Biochemist: The target is a STAS domain-containing protein from Streptomyces, with this sequence: MNPEQPTAVVVLPDPLTRADVPRLCAELAAALTASPTAEASCDTSAVAHPDLTTIEAIARLSLTARRMGAPGLRLCNTPPELRALLDLVGLGKTLT

The starting design is a 64-residue minibinder: SYKLRKLTKEDKEEKEEFVEFMKEVIKENGEEPTERDIRNIKTLFQPGSAEDTKAMVEEEAAAN

This is the structural model for those sequences.
Amino acid sequence: MNPEQPTAVVVLPDPLTRADVPRLCAELAAALTASPTAEASCDTSAVAHPDLTTIEAIARLSLTARRMGAPGLRLCNTPPELRALLDLVGLGKTLT
Amino acid sequence: SYKLRKLTKEDKEEKEEFVEFMKEVIKENGEEPTERDIRNIKTLFQPGSAEDTKAMVEEEAAAN
């Protein structure tokens, strides 16, 4: 692992729709393809009202990161309500 | 407020696909989905109801 690796960051938009999810995953995959050793991160600061679509986006981004060879997806600026929702669905332990 | 929409056949198919997808994600992260996780995932699949999502979050906080 090269310690100089950049971070591939995907930002969740506000509003977030189901149509956004494949595009966000493609953005992350493209960034990781261009820099295979980059760390994957998702900035959740803009999410005002987390719901099912928020969880789906994070879950699909996490899977995308792992399948591209990253150890997982790091969440940044996670609001408390979103953290609680992640805990509810079994994702709170692994998305830090 | 109230729920505006019951599940159609297409919504039921999406729900089952989402549940299986979430179980796969939990497993890929090195965990095993619990019955509570699966129940919460199924409950979360209620299109368009932020109040129901907030109630789920409040219930989880009270359990902790």
């Amino acid at each position: 692992m090269n310690p100089e690796q950049p971070t591939a960051v995907v930002v969740l938009p506000d509003p977030l729709t189901r149509a956004d999810v494949p595009r966000l995953c493609a953005e992350l995959a493209a960034a990781l393809t261009a820099s295979p050793t980059a760390e994957a991160s998702c900035d959740t600061s803009a999410v005002a009202h987390p719901d099912l679509t928020t969880i789906e986006a994070i879950a699909r981004l996490s899977l995308t990161a792992r399948r591209m060879g990253a150890p997982g997806l790091r969440l940044c600026n996670t609001p408390p309500e979103l953290r609680a929702l992640l805990d509810l669905v079994g994702l709170g332990k692994t998305l830090t | 407020s109230y729920k505006l929409r019951k599940l159609t056949k297409e919504d039921k198919e999406e729900k089952e696909e989402f549940v299986e997808f979430m179980k796969e994600v939990i497993k890929e992260n090195g965990e095993e989905p619990t019955e509570r996780d699966i129940r919460n995932i199924k409950t979360l699949f209620q299109p368009g109801s932020a109040e129901d999502t907030k109630a789920m979050v409040e219930e989880e906080a009270a359990a902790n």

How does it sit on the target?

Structural biologist: All the structures and binding effects here are computed predictions, not measurements. Three binder helices cover a largely hydrophobic patch. From helix 1, Phe18 rests on target Leu52 and Glu56, Phe21 on target Ala59, Arg60 and Leu63, and Met22 on target Ile55, Val89 and Leu91. Helix 2 brings Ile41, Leu44 and Phe45 to the same patch, while helix 3 lies along target Ala84, Leu85 and Leu88. This design is the current lead until a candidate beats it.

Biochemist: Does p.Phe21Asp + p.Leu44Glu raise, lower or preserve predicted binding?

Structural biologist: It lowers it sharply. Binder Phe21 lies over target Ala59, Arg60 and Leu63, and binder Leu44 nestles among target Leu52, Ile55 and Leu85. The candidate cannot be placed reliably, probably because burying carboxylates against so much nonpolar surface is costly.

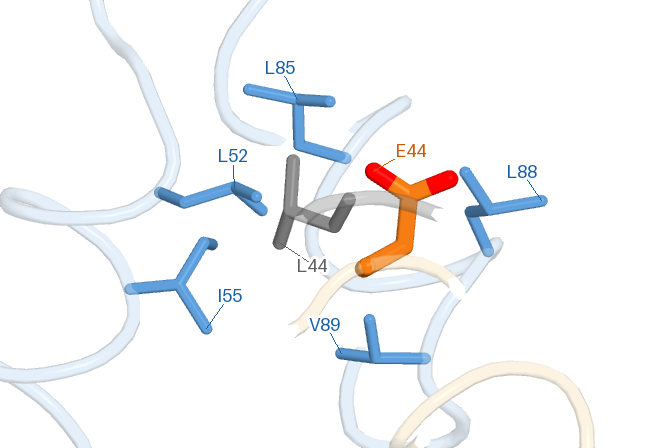
The p.Leu44Glu swap, with the old side chain gray, the new one orange, and target Leu52, Ile55, Leu85, Leu88 and Val89 blue. Each close-up shows one of several predicted models, with close polar atoms joined by dashes; the text counts only contacts that most of the models share.

Biochemist: Is p.Glu28Asp + p.Ile41Tyr predicted to be better, worse or the same as the current lead?

Structural biologist: Far worse, with no dependable binding arrangement. Binder Glu28 touches target Leu63 and hydrogen-bonds through its backbone to target Arg66, while binder Ile41 meets target Val89. Aspartate shortens the reach and tyrosine may crowd the interface, but either swap could be responsible.

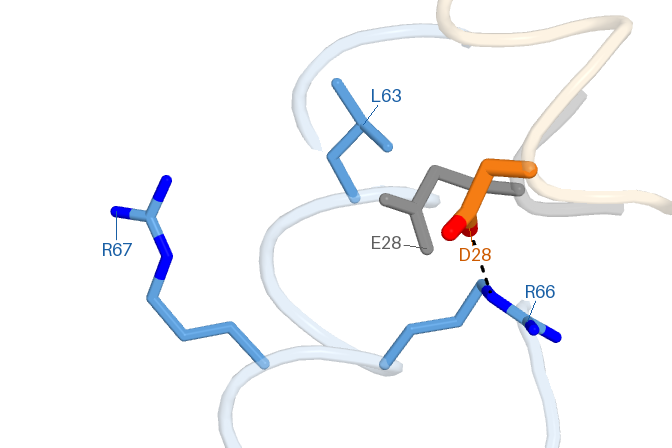
The p.Glu28Asp swap beside target Leu63, Arg66 and Arg67.

Biochemist: I'm tempted to drop p.Glu24Asp + p.Leu44Arg. Would I miss a better binder?

Structural biologist: No, drop it; predicted binding declines. Binder position 24 has no lasting contact either way. Arg44 reaches target Leu52, Leu85 and Leu88 but leaves Ile55, and the binder's Phe45, Thr53 and Val57 lose packing too. Arginine's charged tip probably suits this greasy site poorly.

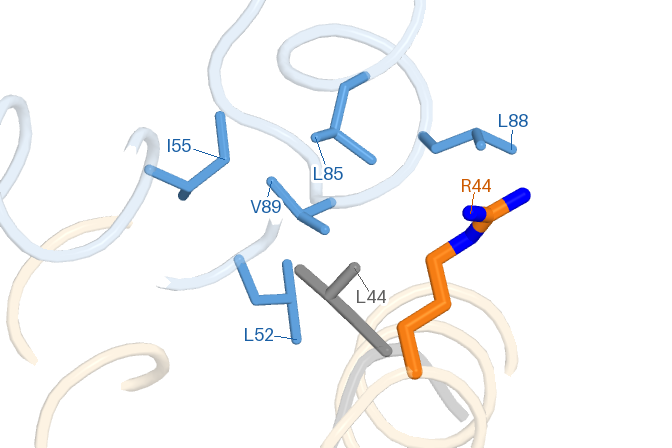
The p.Leu44Arg swap with target Leu52, Ile55, Leu85 and Leu88.

Biochemist: What does p.Phe21Gln + p.Leu44Phe do to predicted binding?

Structural biologist: It lowers it greatly, leaving no trustworthy pose. Glutamine removes the ring over target Ala59, and phenylalanine, though hydrophobic, may be too bulky between target Leu52 and Leu85. I can't separate the two effects.

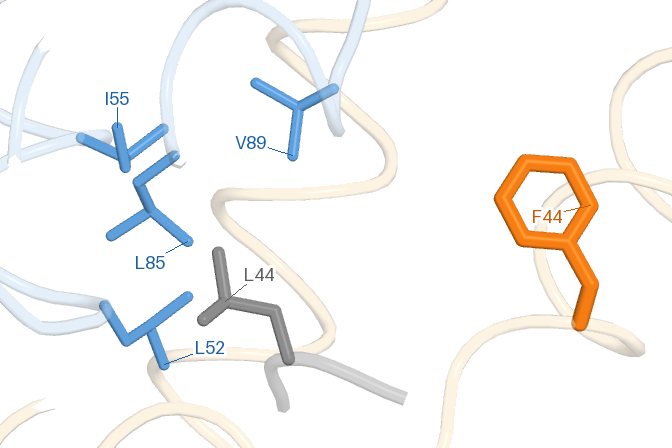
The p.Leu44Phe swap, laid onto the earlier design's pose, with target Leu52, Ile55, Leu85 and Val89.

Biochemist: Is p.Phe45Tyr + p.Glu60Ser better, worse or the same?

Structural biologist: About the same in the prediction, so the current lead stays. Binder Tyr45 only grazes target Leu52, where phenylalanine packs. In helix 3, Ser60 trades glutamate's packing on target Leu88 for glancing contact with Ala84 and Leu88, and binder Thr53 leaves target Leu85. These contacts seem fairly forgiving.

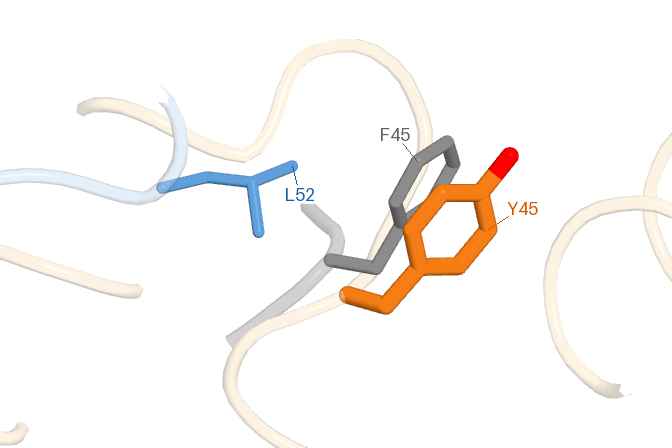
The p.Phe45Tyr swap beside target Leu52.

Biochemist: Would dropping p.Asp37Lys + p.Thr53Val mean missing a better binder?

Structural biologist: Yes, keep it; it is predicted to bind better and becomes the current lead. In helix 2, Lys37 keeps aspartate's contact with target Val89 and adds Gly90. In helix 3, Val53 keeps target Leu85 and adds Glu81. Binder Asn29 and Glu31 engage the target's Gly90 to Gly92 loop, although binder Met22, Glu28 and Leu44 lose some packing. Lysine's reach or valine's nonpolar surface may help.

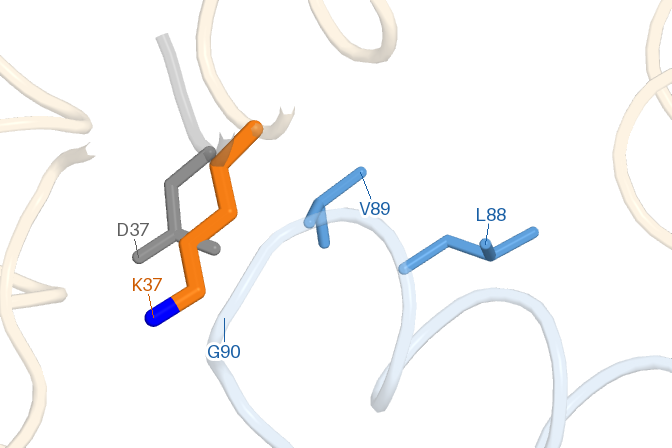
The p.Asp37Lys swap with target Leu88, Val89 and Gly90.

Biochemist: Does p.Ile26Val + p.Val57Phe raise, lower or preserve predicted binding?

Structural biologist: It roughly preserves it, and neither swap is kept. Binder Val26 touches target Gly90 as isoleucine does. Phe57 extends helix 3's contact from target Ala84 to Leu85 and Leu88, but lost packing at binder Asn29, Leu44 and Val53 may offset that.

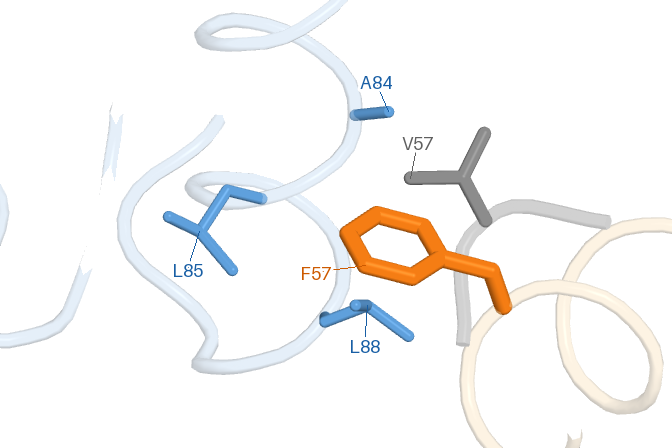
The p.Val57Phe swap with target Ala84, Leu85 and Leu88.

Biochemist: How does p.Phe18Val + p.Phe21Thr compare with the current lead?

Structural biologist: Predicted binding is far worse, and its placement is uncertain. The two rings cover target Leu52, Glu56, Ala59, Arg60 and Leu63. Small, beta-branched replacements probably cannot fill that space, and they are also less favorable in a helix.

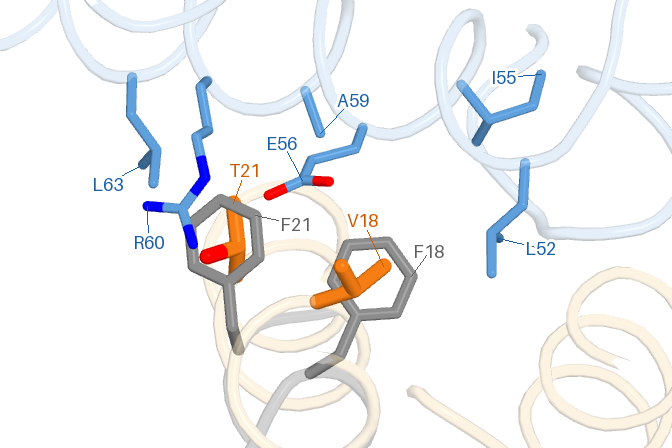
The p.Phe18Val + p.Phe21Thr swaps with target Leu52, Glu56, Ala59, Arg60 and Leu63.

Biochemist: Would I lose a better binder by setting aside p.Phe18Met + p.Asn29Asp?

Structural biologist: No, modelled binding declines. Binder Met18 keeps target Glu56 but loses Leu52. At binder position 29, aspartate gives up target Gly90 and Leu91, hydrogen-bonds to Lys93 and Thr94, and forms a salt bridge with Arg66. Those polar contacts may not repay the loss of the aromatic ring.

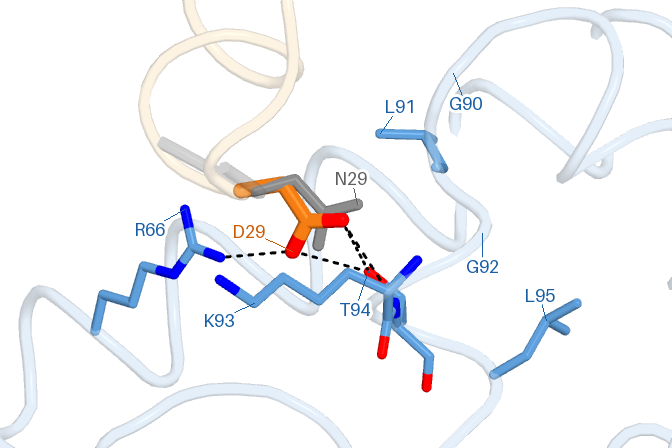
The p.Asn29Asp swap with target Arg66 and Gly90 through Leu95.

Biochemist: Does p.Glu10Lys + p.Lys15Gln raise, lower or preserve predicted binding?

Structural biologist: It raises it, and both swaps join the current lead. Neither helix 1 position holds a target contact before or after. Elsewhere, binder Met22 regains target Val89, binder Val53 loses target Leu85, and binder Glu60 approaches the like-charged target Asp87. These contacts don't explain the gain.

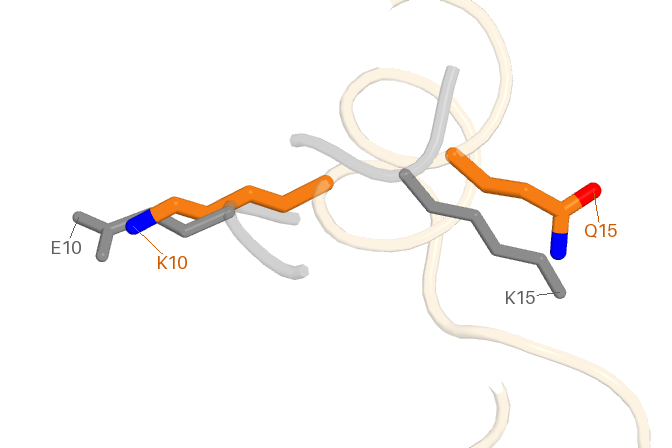
The p.Glu10Lys + p.Lys15Gln swaps, with no target residue near enough to draw.

Biochemist: Is p.Phe21Tyr + p.Val25Glu + p.Lys37Arg better, worse or the same?

Structural biologist: Far worse, by prediction. Binder Tyr21 and Arg37 keep their predecessors' contacts. Glu25 still meets target Ala59 and adds a salt bridge to Arg66, but binder Glu28 and Glu31 lose hydrogen bonds to target Arg66 and Gly92, respectively. I suspect the charge in valine's nonpolar seat, though no swap is isolated.

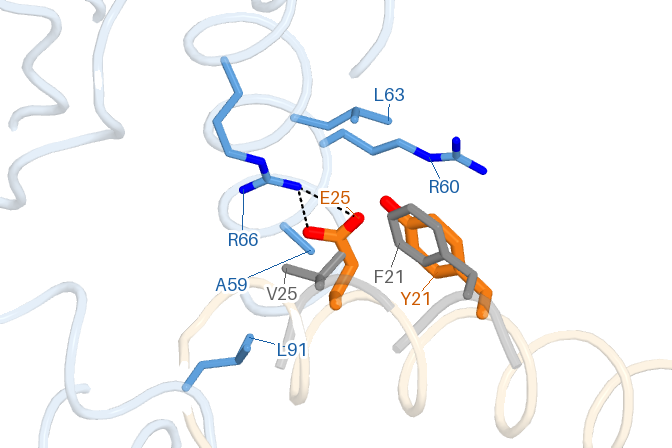
The p.Phe21Tyr + p.Val25Glu swaps with target Ala59, Arg60, Leu63 and Arg66.

Biochemist: I'm tempted to drop p.Asp11Glu + p.Phe45Trp. Would I miss an improvement?

Structural biologist: No, it is expected to bind worse. Binder position 11 makes no consistent contact, and Trp45 rests on target Leu52 as phenylalanine does. Binder Glu60 even loses its close approach to the charge of target Asp87, so the contacts leave the decline unexplained.

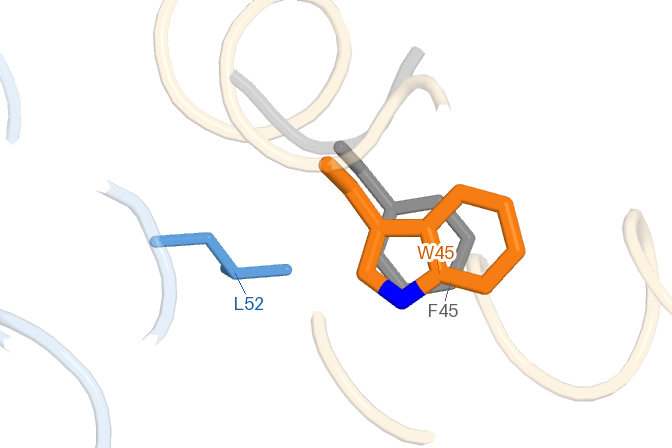
The p.Phe45Trp swap beside target Leu52.

Biochemist: What happens to predicted binding with p.Lys27Arg + p.Lys54Arg?

Structural biologist: It is about preserved, so the current lead stands. Both swaps conserve positive charge, and neither position steadily engages the target in either design. Binder Asn29 gains a hydrogen bond to target Thr94 without evident benefit.

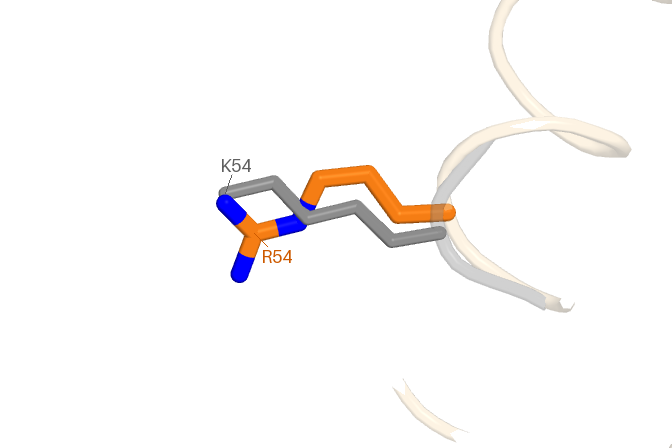
The p.Lys54Arg swap, with no target residue near enough to draw.

Biochemist: Is p.Glu31Gln + p.Ala61Gly better, worse or the same?

Structural biologist: It is predicted to be worse. Glu31, in a binder loop, hydrogen-bonds to the backbone of target Gly92 and Lys93, whereas Gln31 engages only target Gly90. A carboxylate may suit those backbone amides better. Binder position 61 has no stable contact, but glycine could loosen helix 3.

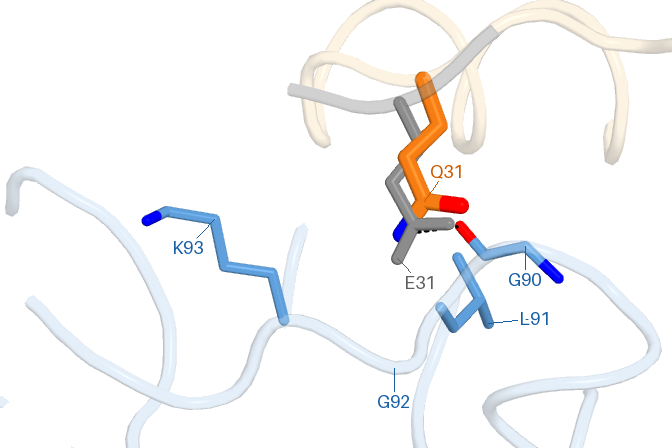
The p.Glu31Gln swap with target Gly90, Leu91, Gly92 and Lys93.

Biochemist: If I leave out p.Met22Phe + p.Val25Asn + p.Glu60Trp, do I miss a better binder?

Structural biologist: No, computed binding falls. Binder Phe22 adds target Leu52, Glu56 and Ala59 but loses Val89. Binder Asn25 exchanges packing on target Ala59 for a hydrogen bond to Arg66, and binder Trp60 keeps glutamate's packing without its charge. Binder Glu28 and Glu31 lose the same hydrogen bonds as with Glu25, again suggesting that polarity at position 25 is disruptive.

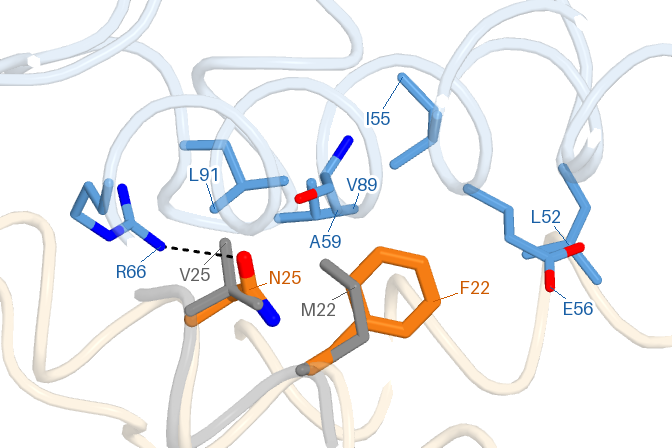
The p.Met22Phe + p.Val25Asn swaps with target Leu52, Ile55, Ala59, Arg66 and Leu91.

Biochemist: Does p.Phe45Trp + p.Pro47Ala + p.Lys54Arg raise, lower or preserve predicted binding?

Structural biologist: It raises it, making this the current lead. Unlike the lysine, binder Arg54 forms a salt bridge with target Glu81 and a hydrogen bond to His49. Trp45 stays on target Leu52, binder Val53 gains target Asp51 and Leu85, and binder Asn29 bonds to target Ser62. Trp45 and Arg54 bring no gain in their earlier pairings, so removing the loop proline, which has no lasting contact itself, may let helix 3 settle differently.

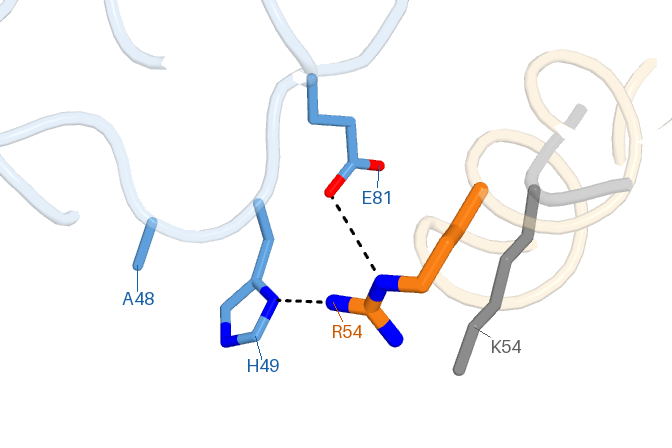
The p.Lys54Arg swap with target Ala48, His49 and Glu81.

Biochemist: Is p.Asp11Glu + p.Ser49Thr better, worse or the same?

Structural biologist: About the same in predicted binding, so it isn't adopted. Both binder positions remain without firm contacts. Binder Asn29 gains a hydrogen bond to target Thr94, while Arg54 loses its bonds to target His49 and Glu81, suggesting that those are not essential.

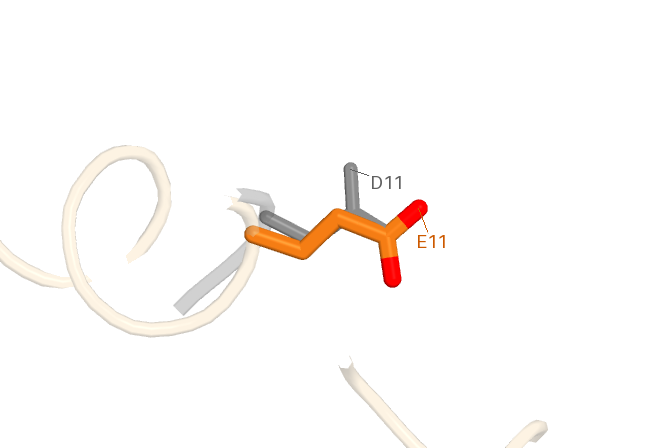
The p.Asp11Glu swap, with no target residue near enough to draw.

Biochemist: Which design is best overall?

Structural biologist: The one carrying p.Glu10Lys + p.Lys15Gln + p.Asp37Lys + p.Phe45Trp + p.Pro47Ala + p.Thr53Val + p.Lys54Arg. It is predicted to bind far better than the start, with a confidently modelled interface. Its sequence is: SYKLRKLTKKDKEEQEEFVEFMKEVIKENGEEPTERKIRNIKTLWQAGSAEDVRAMVEEEAAAN

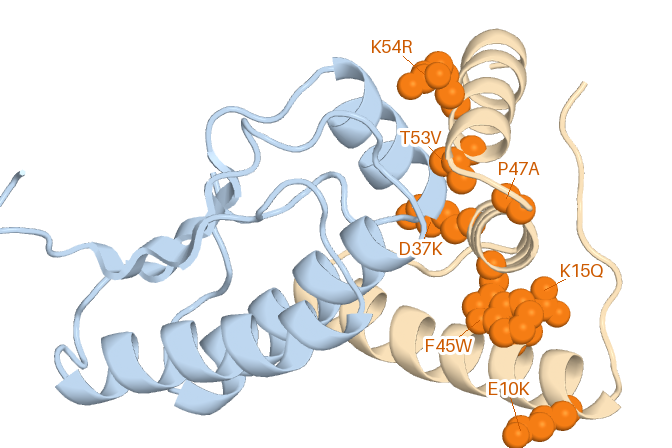
The whole final complex, with the target pale blue, the binder pale orange and the side chains that differ from the start as orange spheres.

Biochemist: So what does this target want from a binder?

Structural biologist: The predictions favor a fitted hydrophobic core over target Leu52, Ile55, Ala59, Leu85, Leu88 and Val89. On the binder, that means aromatic Phe18 and Phe21, nonpolar Met22, Val25, Ile41 and Leu44, and an aromatic ring at 45.

Around that core, they favor binder Glu31 against the backbone of target Gly92 and Lys93, binder Lys37 reaching target Gly90, and binder Val53 on target Leu85. Binder Arg54, near target Glu81, is favored together with Trp45 and Ala47, while the Lys10 and Gln15 pair helps for reasons the contacts don't show.

They disfavor candidates with charged or polar side chains at binder positions 21, 25 and 44, a lost ring at 18, or bulky rings at 41 and 44, though grouped swaps leave each position's share uncertain. An added salt bridge to target Arg66 does not appear to make up for disturbing the core.